# Refining a nanobody against a DUF551 domain-containing protein

A tryptophan in a surface loop is the landmark of this site on a DUF551 domain-containing protein from Pasteurellaceae. Two phenylalanines and a tyrosine on the target's strands add to its aromatic character, while the loops also supply polar and charged groups.

Target sequence: MESPELVEHNGWIKCTDKLPTLRPTGSSTWVLLWGLEEETDNEETMFQGFMFKGGIFYSESGKCHQVTHWQPLPSPPVTK

Starting nanobody: QVQLQESGGGLVQAGGSLRLSCAASGTSVSSLSFGWYRQAPGKERELVAGIFRLGGTFYADSVKSRFTISRDNAKNTVYLQMNSLKPEDTAVYYCAASWRRLLEDQYWGQGTQVTVSS

Modelled complex:
Amino acid sequence: MESPELVEHNGWIKCTDKLPTLRPTGSSTWVLLWGLEEETDNEETMFQGFMFKGGIFYSESGKCHQVTHWQPLPSPPVTK
Amino acid sequence: QVQLQESGGGLVQAGGSLRLSCAASGTSVSSLSFGWYRQAPGKERELVAGIFRLGGTFYADSVKSRFTISRDNAKNTVYLQMNSLKPEDTAVYYCAASWRRLLEDQYWGQGTQVTVSS
Repeated sequence: MESPELVEHNGWIKCTDKLPTLRPTGSSTWVLLWGLEEETDNEETMFQGFMFKGGIFYSESGKCHQVTHWQPLPSPPVTK
Repeated sequence: QVQLQESGGGLVQAGGSLRLSCAASGTSVSSLSFGWYRQAPGKERELVAGIFRLGGTFYADSVKSRFTISRDNAKNTVYLQMNSLKPEDTAVYYCAASWRRLLEDQYWGQGTQVTVSS
């Protein structure tokens, strides 16, 4: 079930509307990103990363080429 | 079991250089992601450089082109080369590491003081 805030956008938040919150250390938590992870990518896809101060996104591959959307990672599943 | 020990701090004139070392024990540095953080008196601890387990790096804009993070698997040590130092770089520098992802730091060193005089 999608939250009411994200229903129109299938959970994606445009970076032009809102950016991830930075922690005092200068980085966001890890989030889902939508865009071009590497310069050589030809199609947008979903991947994980974080934002650093200055509005720059990083994944485990390094600085991301172009990120247009993000959303929080889901909470861990609840287990009995 | 994993322990981190920083060294290489000290007093240096503006424009000078220092190389900080973060020696790891209890595991190989190739199994971890590392971040260098700094904290000046009265300020929040801030991340200045990181190296992912798979080798990617990042830098805060304030230190980009002046600082270089690197890993030496043979010496089981992560380095922070700091060039063109400025008085605003004065801080206690901490090495931090995590098994999983950068920023999920589970291990911290004790810190090493860097003082840059004008």

All structures and outcomes here are computed rather than measured, with each effect on binding estimated by evaluating a modelled interface. Residues are numbered sequentially along each chain, without an antibody numbering scheme.

In the starting model, binder Phe52 in CDR2 lies against target Trp30, Phe50, Ser59 and Glu60, and binder Phe58 meets target Phe50, Phe52 and Tyr58. Note that each chain has a Phe52. CDR3 reaches the site through Arg101, Leu102 and Leu103, and the framework contacts target Thr25, Phe52 and Lys53. Each variant is made from, and compared with, the working design, meaning the best sequence so far. All changes are in the binder.

## 1. Leu102→Val

Shortening this CDR3 leucine to valine leaves predicted binding unchanged. The hydrogen bond to target Trp30 survives, as it uses the binder's backbone. Valine gains contact with target Phe50, and binder Glu104 with target Trp30, but the salt bridge from binder Glu46 to target Lys53 disappears, as does the contact of binder Leu103 with target Ser27. Gains and losses may simply cancel, and Leu102 stays.

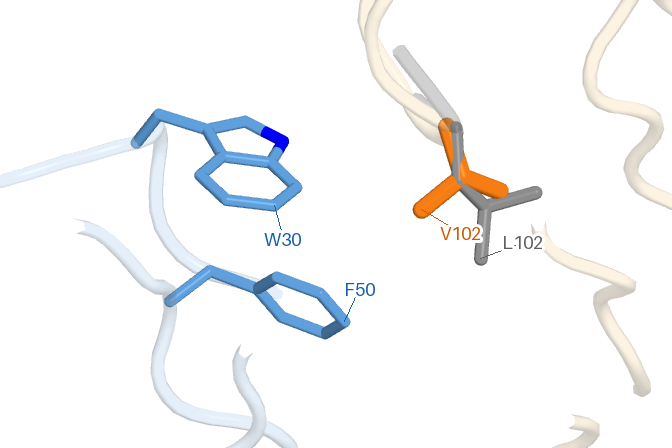
Leu102→Val beside target Trp30 and Phe50, with the old side chain in gray, the new one in orange and target residues in blue. Only one of the repeated predictions is pictured each time, with dashes for its possible hydrogen bonds; a bond that most other predictions lack is treated as absent in the text.

## 2. Phe58→Val

Valine in place of this CDR2 phenylalanine is predicted to be harmless. It no longer reaches target Phe50 but still rests against target Phe52 and Tyr58. An aliphatic group can evidently serve this aromatic patch about as well as a ring. With no clear gain, the change is not kept.

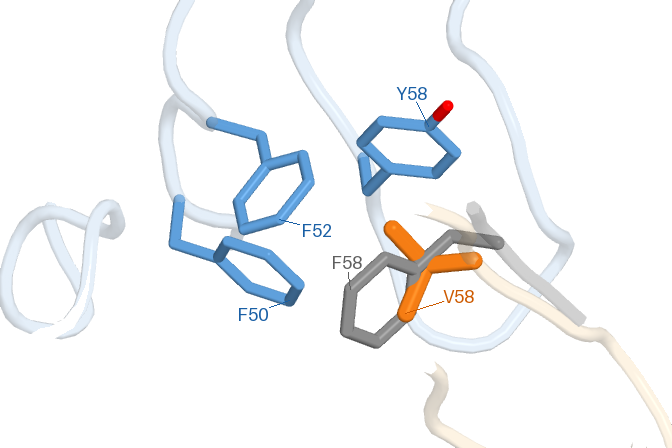
Phe58→Val with target Phe50, Phe52 and Tyr58.

## 3. Phe58→Trp

With tryptophan at the same position, computed binding goes down. Phenylalanine fits against target Phe50, Phe52 and Tyr58, whereas the variant cannot be placed reliably, so its contacts are unknown. The larger indole ring may be too bulky for the space. Phe58 remains.

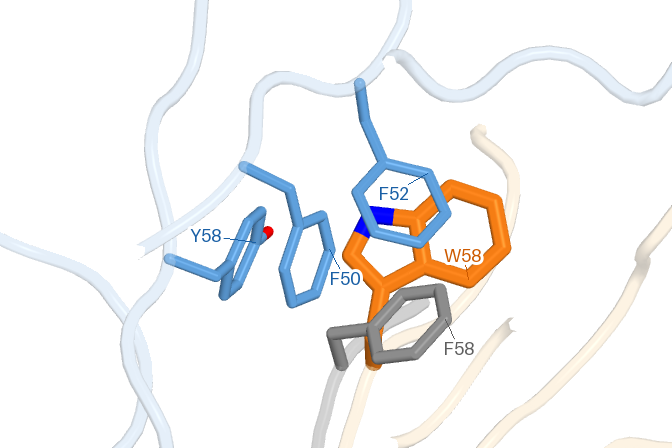
Phe58→Trp near target Phe50, Phe52 and Tyr58.

## 4. Leu103→Arg

Arginine at this CDR3 position is predicted to diminish binding. Leucine lies against target Ser27 and Phe50, and its replacement leaves the binding geometry uncertain. One plausible reason is the cost of drawing a long, charged side chain out of water beside a nonpolar ring. The variant is set aside.

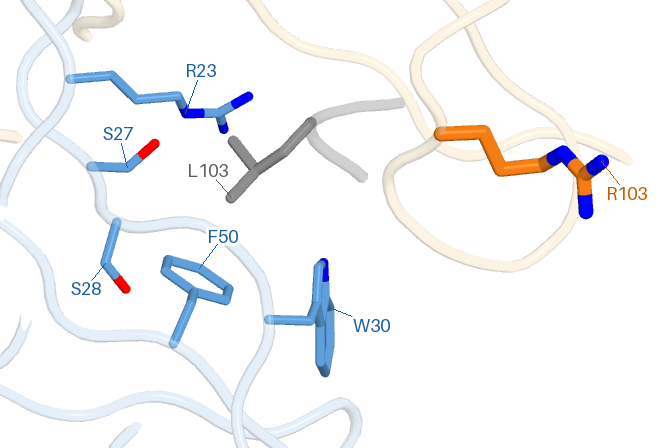
Leu103→Arg overlaid on the earlier design's pose, with target Arg23, Ser27, Ser28, Trp30 and Phe50.

## 5. Arg101→Lys

Exchanging this CDR3 arginine for lysine keeps computed binding about level. Both residues lie against target Trp30 and form a hydrogen bond to target Gln48. Each has a hydrocarbon stem and a positive tip, which probably explains their similar behavior. The working design retains arginine.

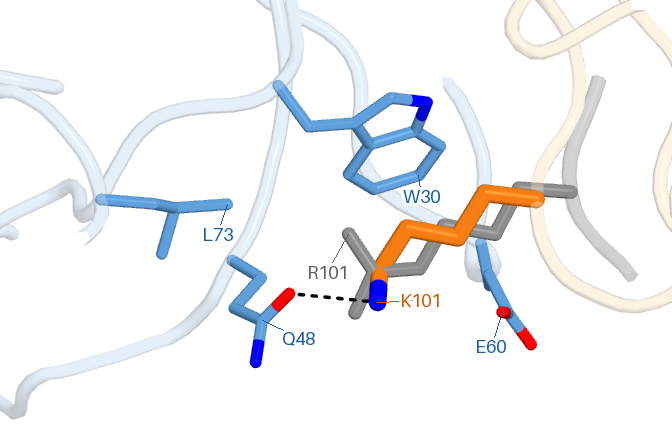
Arg101→Lys with target Trp30, Gln48, Glu60 and Leu73.

## 6. Arg101→Glu

Reversing the charge with glutamate is predicted to be harmful. Arginine's contacts with target Trp30 and Gln48 give way to a model too uncertain to interpret. Since lysine is tolerated, length or positive charge may matter here: a cation can interact favorably with a tryptophan ring, whereas a carboxylate could be repelled by nearby target Glu60. Arg101 stays.

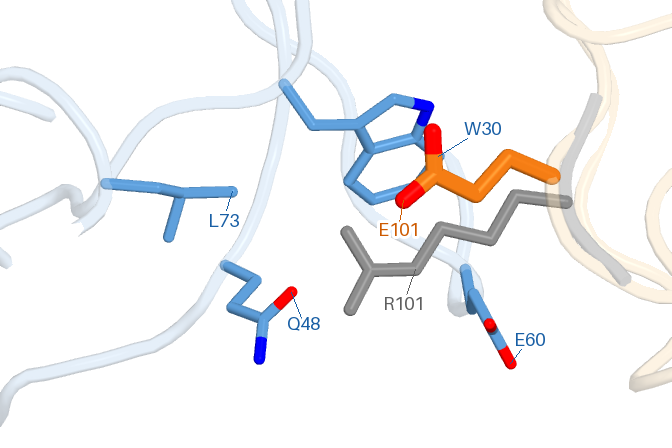
Arg101→Glu among target Trp30, Gln48, Glu60 and Leu73.

## 7. Leu54→Gly

When this CDR2 leucine becomes glycine, computed binding goes up. Leucine only grazes target Glu60, and glycine has no persistent target contact. Elsewhere, binder Glu104 settles against target Trp30, while binder Leu103 leaves target Ser27.

These shifts do not clearly explain the gain. Glycine may let the loop relax, or it may help to remove a hydrophobic group with no suitable partner. The variant becomes the working design.

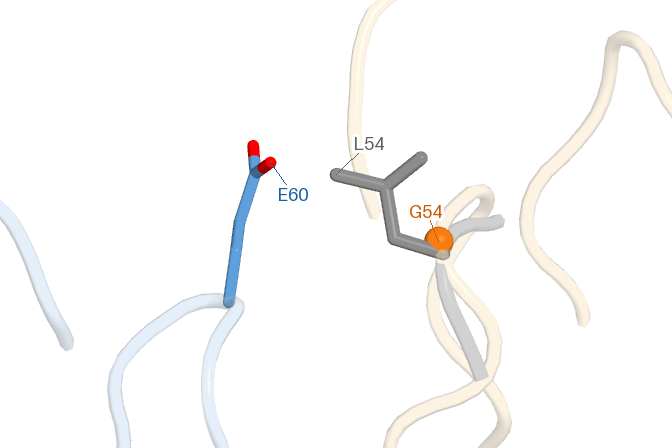
Leu54→Gly and target Glu60.

## 8. Phe52→Lys

Replacing the binder's CDR2 Phe52 with lysine sharply reduces predicted binding. The ring normally nestles among target Trp30, Phe50, Ser59 and Glu60, and no dependable arrangement emerges with lysine. Although lysine might pair with the glutamate, a flexible, charged chain is probably a poor substitute for a flat, nonpolar surface. The change is rejected.

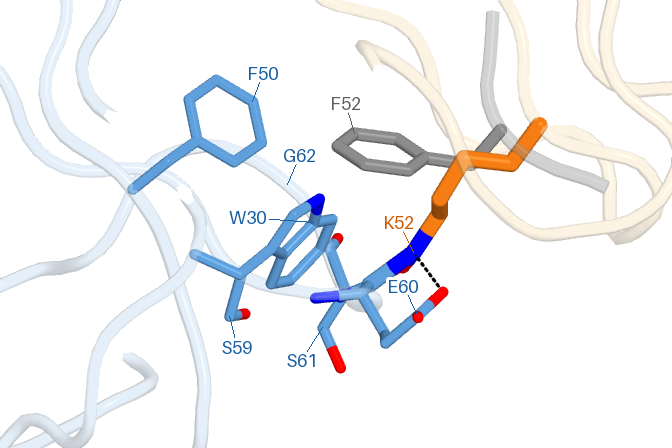
Phe52→Lys with target Trp30, Phe50 and the loop from Ser59 to Gly62.

## 9. Phe52→Ser

Serine at this position is far inferior by the score. It makes a hydrogen bond to the backbone of target Glu60 but gives up the ring's packing, including that against target Trp30 and Phe50. Binder Leu103 regains target Ser27, while binder Glu46 loses its salt bridge to target Lys53. A small polar contact seems unable to repay the loss of a buried ring, and Phe52 is retained.

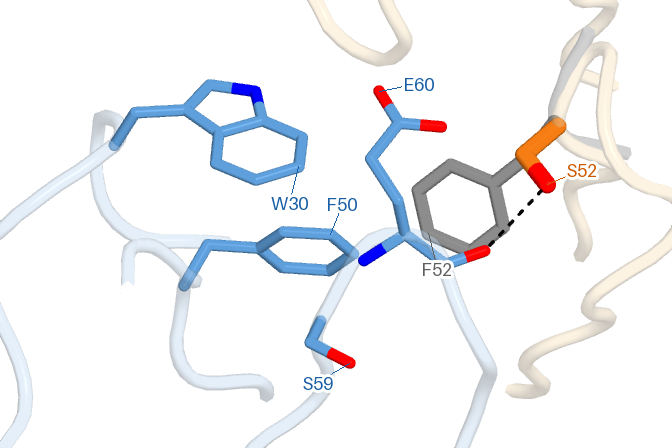
Phe52→Ser beside target Trp30, Phe50, Ser59 and Glu60.

## 10. Gly56→Tyr/Leu102→Tyr

With tyrosines at position 56 in CDR2 and position 102 in CDR3, computed binding goes down steeply. In the working design, Gly56 brushes target Glu60, while Leu102 touches target Phe50 and hydrogen-bonds through its backbone to target Trp30. The variant has no trustworthy placement. Either ring could crowd the interface, but their effects cannot be separated, and neither is kept.

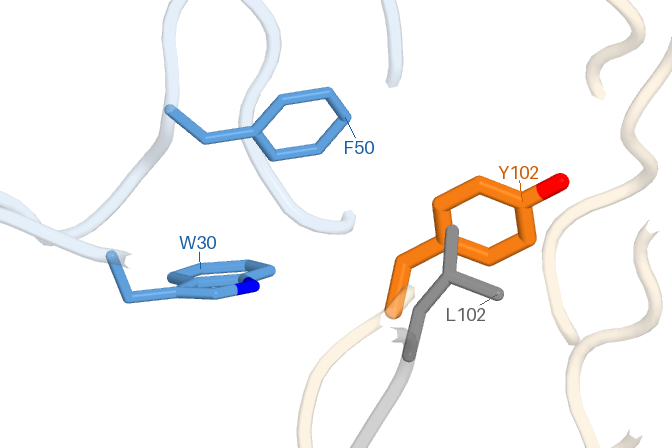
The Leu102→Tyr change with target Trp30 and Phe50.

## 11. Phe52→Tyr/Leu102→Trp

Combining tyrosine at 52 with tryptophan at 102 is predicted to be very harmful. Both original residues contact target Trp30 and Phe50, so the changes add bulk around the same pair of rings. The resulting model is too uncertain to show whether one change or both are responsible. The working design stands.

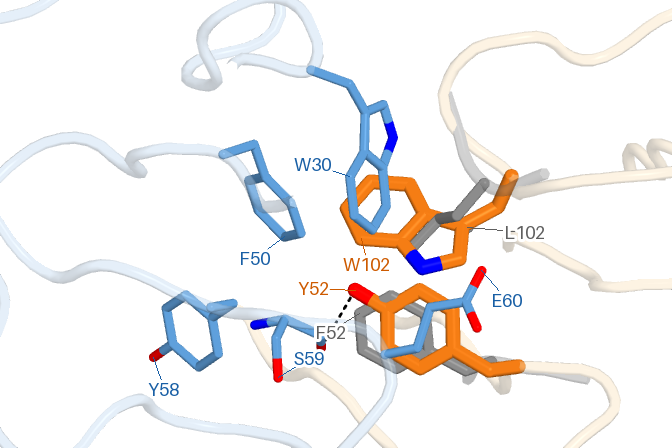
Phe52→Tyr/Leu102→Trp with target Trp30, Phe50, Tyr58, Ser59 and Glu60.

## 12. Phe52→Tyr

With the tyrosine change alone, predicted binding is greatly reduced, and the complex again cannot be modelled with confidence. The only addition is a hydroxyl group, which may lack room or a hydrogen-bonding partner among target Trp30, Phe50, Ser59 and Glu60. This change could account for the preceding result by itself, leaving the effect of Trp102 unknown. Phenylalanine stays.

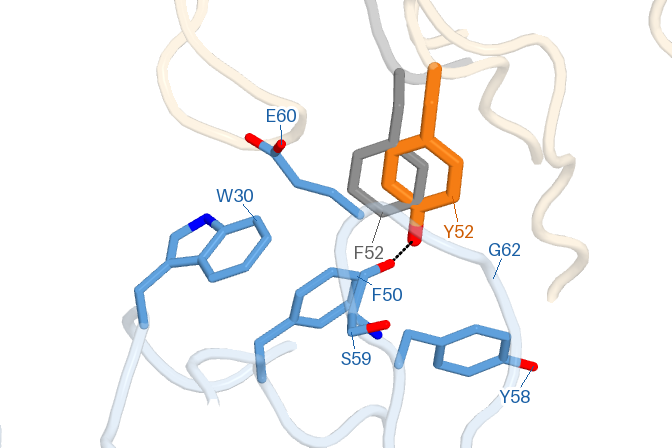
Phe52→Tyr amid target Trp30, Phe50, Tyr58, Ser59, Glu60 and Gly62.

## 13. Gly56→Ala/Phe58→Leu

Alanine at 56 and leucine at 58, both in CDR2, are together predicted to boost binding greatly. Where glycine skims target Glu60, alanine also lightly touches target Ser61 and Gly62. Leucine preserves the contacts with target Phe50, Phe52 and Tyr58. In CDR3, binder Leu103 gains contact with target Ser27 and Trp30.

Alanine may steady the loop, and leucine may adapt to the aromatic patch better than a rigid ring. Neither can be credited alone, and both enter the working design.

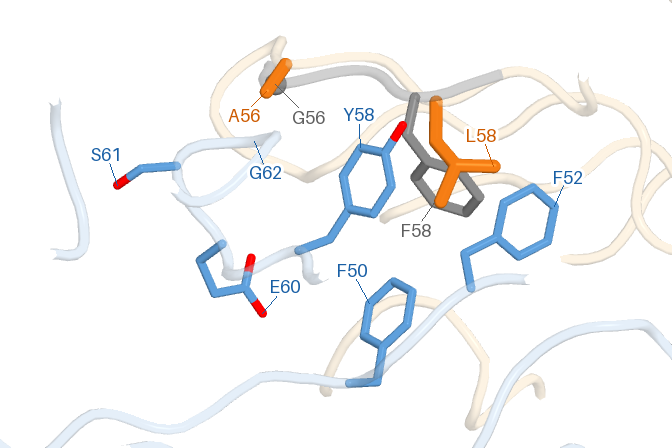
Gly56→Ala/Phe58→Leu with target Phe50, Phe52, Tyr58, Glu60, Ser61 and Gly62.

## 14. Leu58→Ala

Trimming the new leucine to alanine makes computed binding go down. Alanine still meets target Phe52 and Tyr58 but misses target Phe50, which binder Leu102 now touches. The binder also loses the Glu46 salt bridge and the contacts of its Phe52 with target Tyr58 and its Glu104 with target Trp30. Binder Lys64 comes close to the like-charged target Lys63.

Valine also missed target Phe50, without penalty in the starting design, so that loss is an incomplete explanation. Alanine may be small enough to let the wider interface shift. Leu58 is kept.

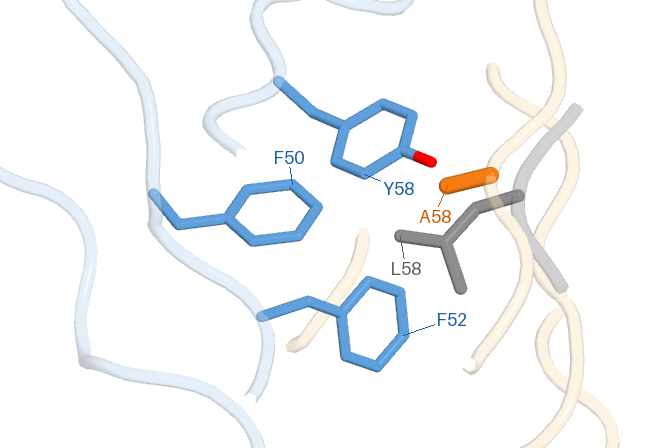
Leu58→Ala beside target Phe50, Phe52 and Tyr58.

## 15. Leu103→Gly

Glycine at this CDR3 position is predicted to be helpful. Leucine's packing against target Ser27, Trp30 and Phe50 is replaced by a hydrogen bond from the glycine backbone to target Arg23. Binder Glu104 gains contact with target Thr29 and a hydrogen bond to the backbone of target Trp30, and binder Arg53 forms a salt bridge with target Glu60. Binder Arg101 loses its hydrogen bond to target Gln48.

Glycine plausibly allows a loop conformation that the larger leucine and arginine hinder. The change is carried forward.

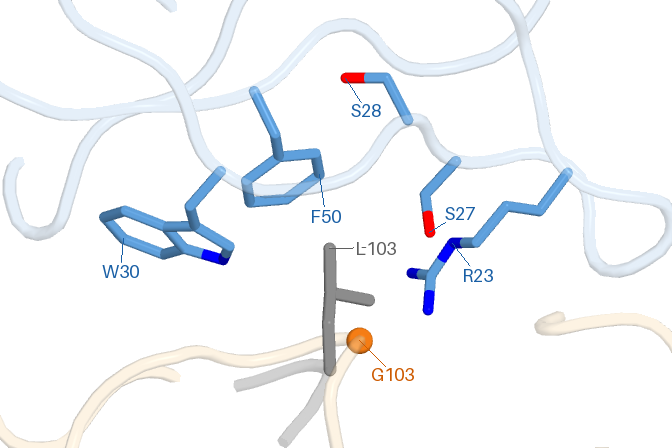
Leu103→Gly with target Arg23, Ser27, Ser28, Trp30 and Phe50.

## 16. Leu58→Gly/Arg101→Gln

Glycine at 58 with glutamine at 101 is far inferior by the score. Glycine loses target Phe50 and scarcely reaches target Phe52 and Tyr58. Glutamine stays against target Trp30 and restores the hydrogen bond to target Gln48, and binder Leu102 gains target Phe50. However, binder Arg53, Ala60 and Glu104 lose their respective interactions with target Glu60, Phe52 and Thr29.

The alanine variant makes lost packing at 58 a likely contributor, though removing the charge at 101 may also matter. Neither change is adopted.

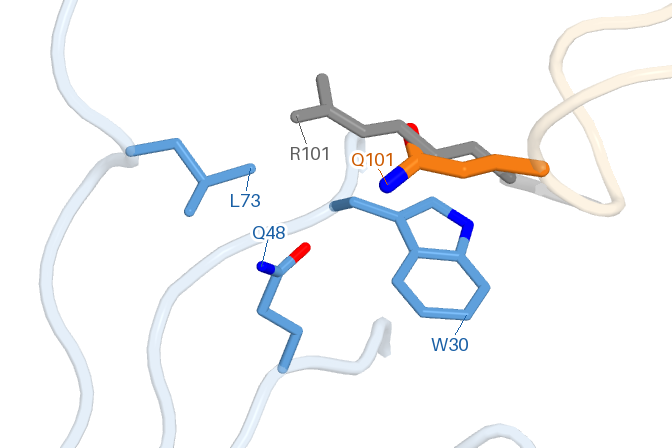
The Arg101→Gln change with target Trp30, Gln48 and Leu73.

## The final design

The best design overall carries Leu54→Gly/Gly56→Ala/Phe58→Leu/Leu103→Gly. Its predicted binding is greatly improved over the start, and its interface is modelled with confidence.

Final sequence: QVQLQESGGGLVQAGGSLRLSCAASGTSVSSLSFGWYRQAPGKERELVAGIFRGGATLYADSVKSRFTISRDNAKNTVYLQMNSLKPEDTAVYYCAASWRRLGEDQYWGQGTQVTVSS

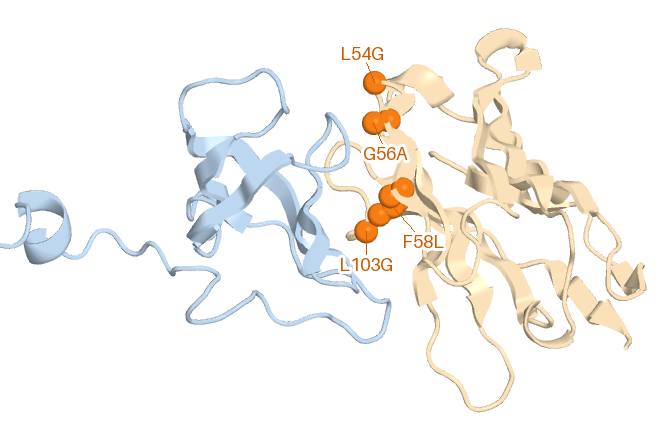
The whole final complex, with the target in pale blue, the binder in pale orange and side chains that differ from the start as orange spheres.

## What this target wants from a binder

The predictions favor a closely fitted hydrophobic center in CDR2. Binder Phe52 lies against target Trp30, Phe50, Tyr58, Ser59 and Glu60, and lysine, serine and even tyrosine are strongly disfavored in its place. Binder position 58 needs a moderately sized nonpolar side chain for the target's aromatic strands, with leucine, accompanied by Ala56, faring best. Tryptophan appears too large there, and alanine too small.

In CDR3, the models favor a long, positive side chain at 101 against target Trp30 and disfavor glutamate. Position 102 bonds through its backbone and accepts leucine or valine. Aromatic residues there remain doubtful, having appeared only in unfavorable pairs of changes. Glycine is preferred to leucine at 54 and 103, possibly for the freedom it gives the loops, and arginine at 103 is best avoided.

Around this center, the favored design has salt bridges from binder Glu46 and Arg53 to target Lys53 and Glu60, respectively, and backbone-mediated hydrogen bonds from binder Leu47, Gly103 and Glu104 to target Thr25, Arg23 and Trp30. The predictions thus favor preserving the central phenylalanine, matching side-chain size to the aromatic patch, and leaving the loops room to reach their polar partners.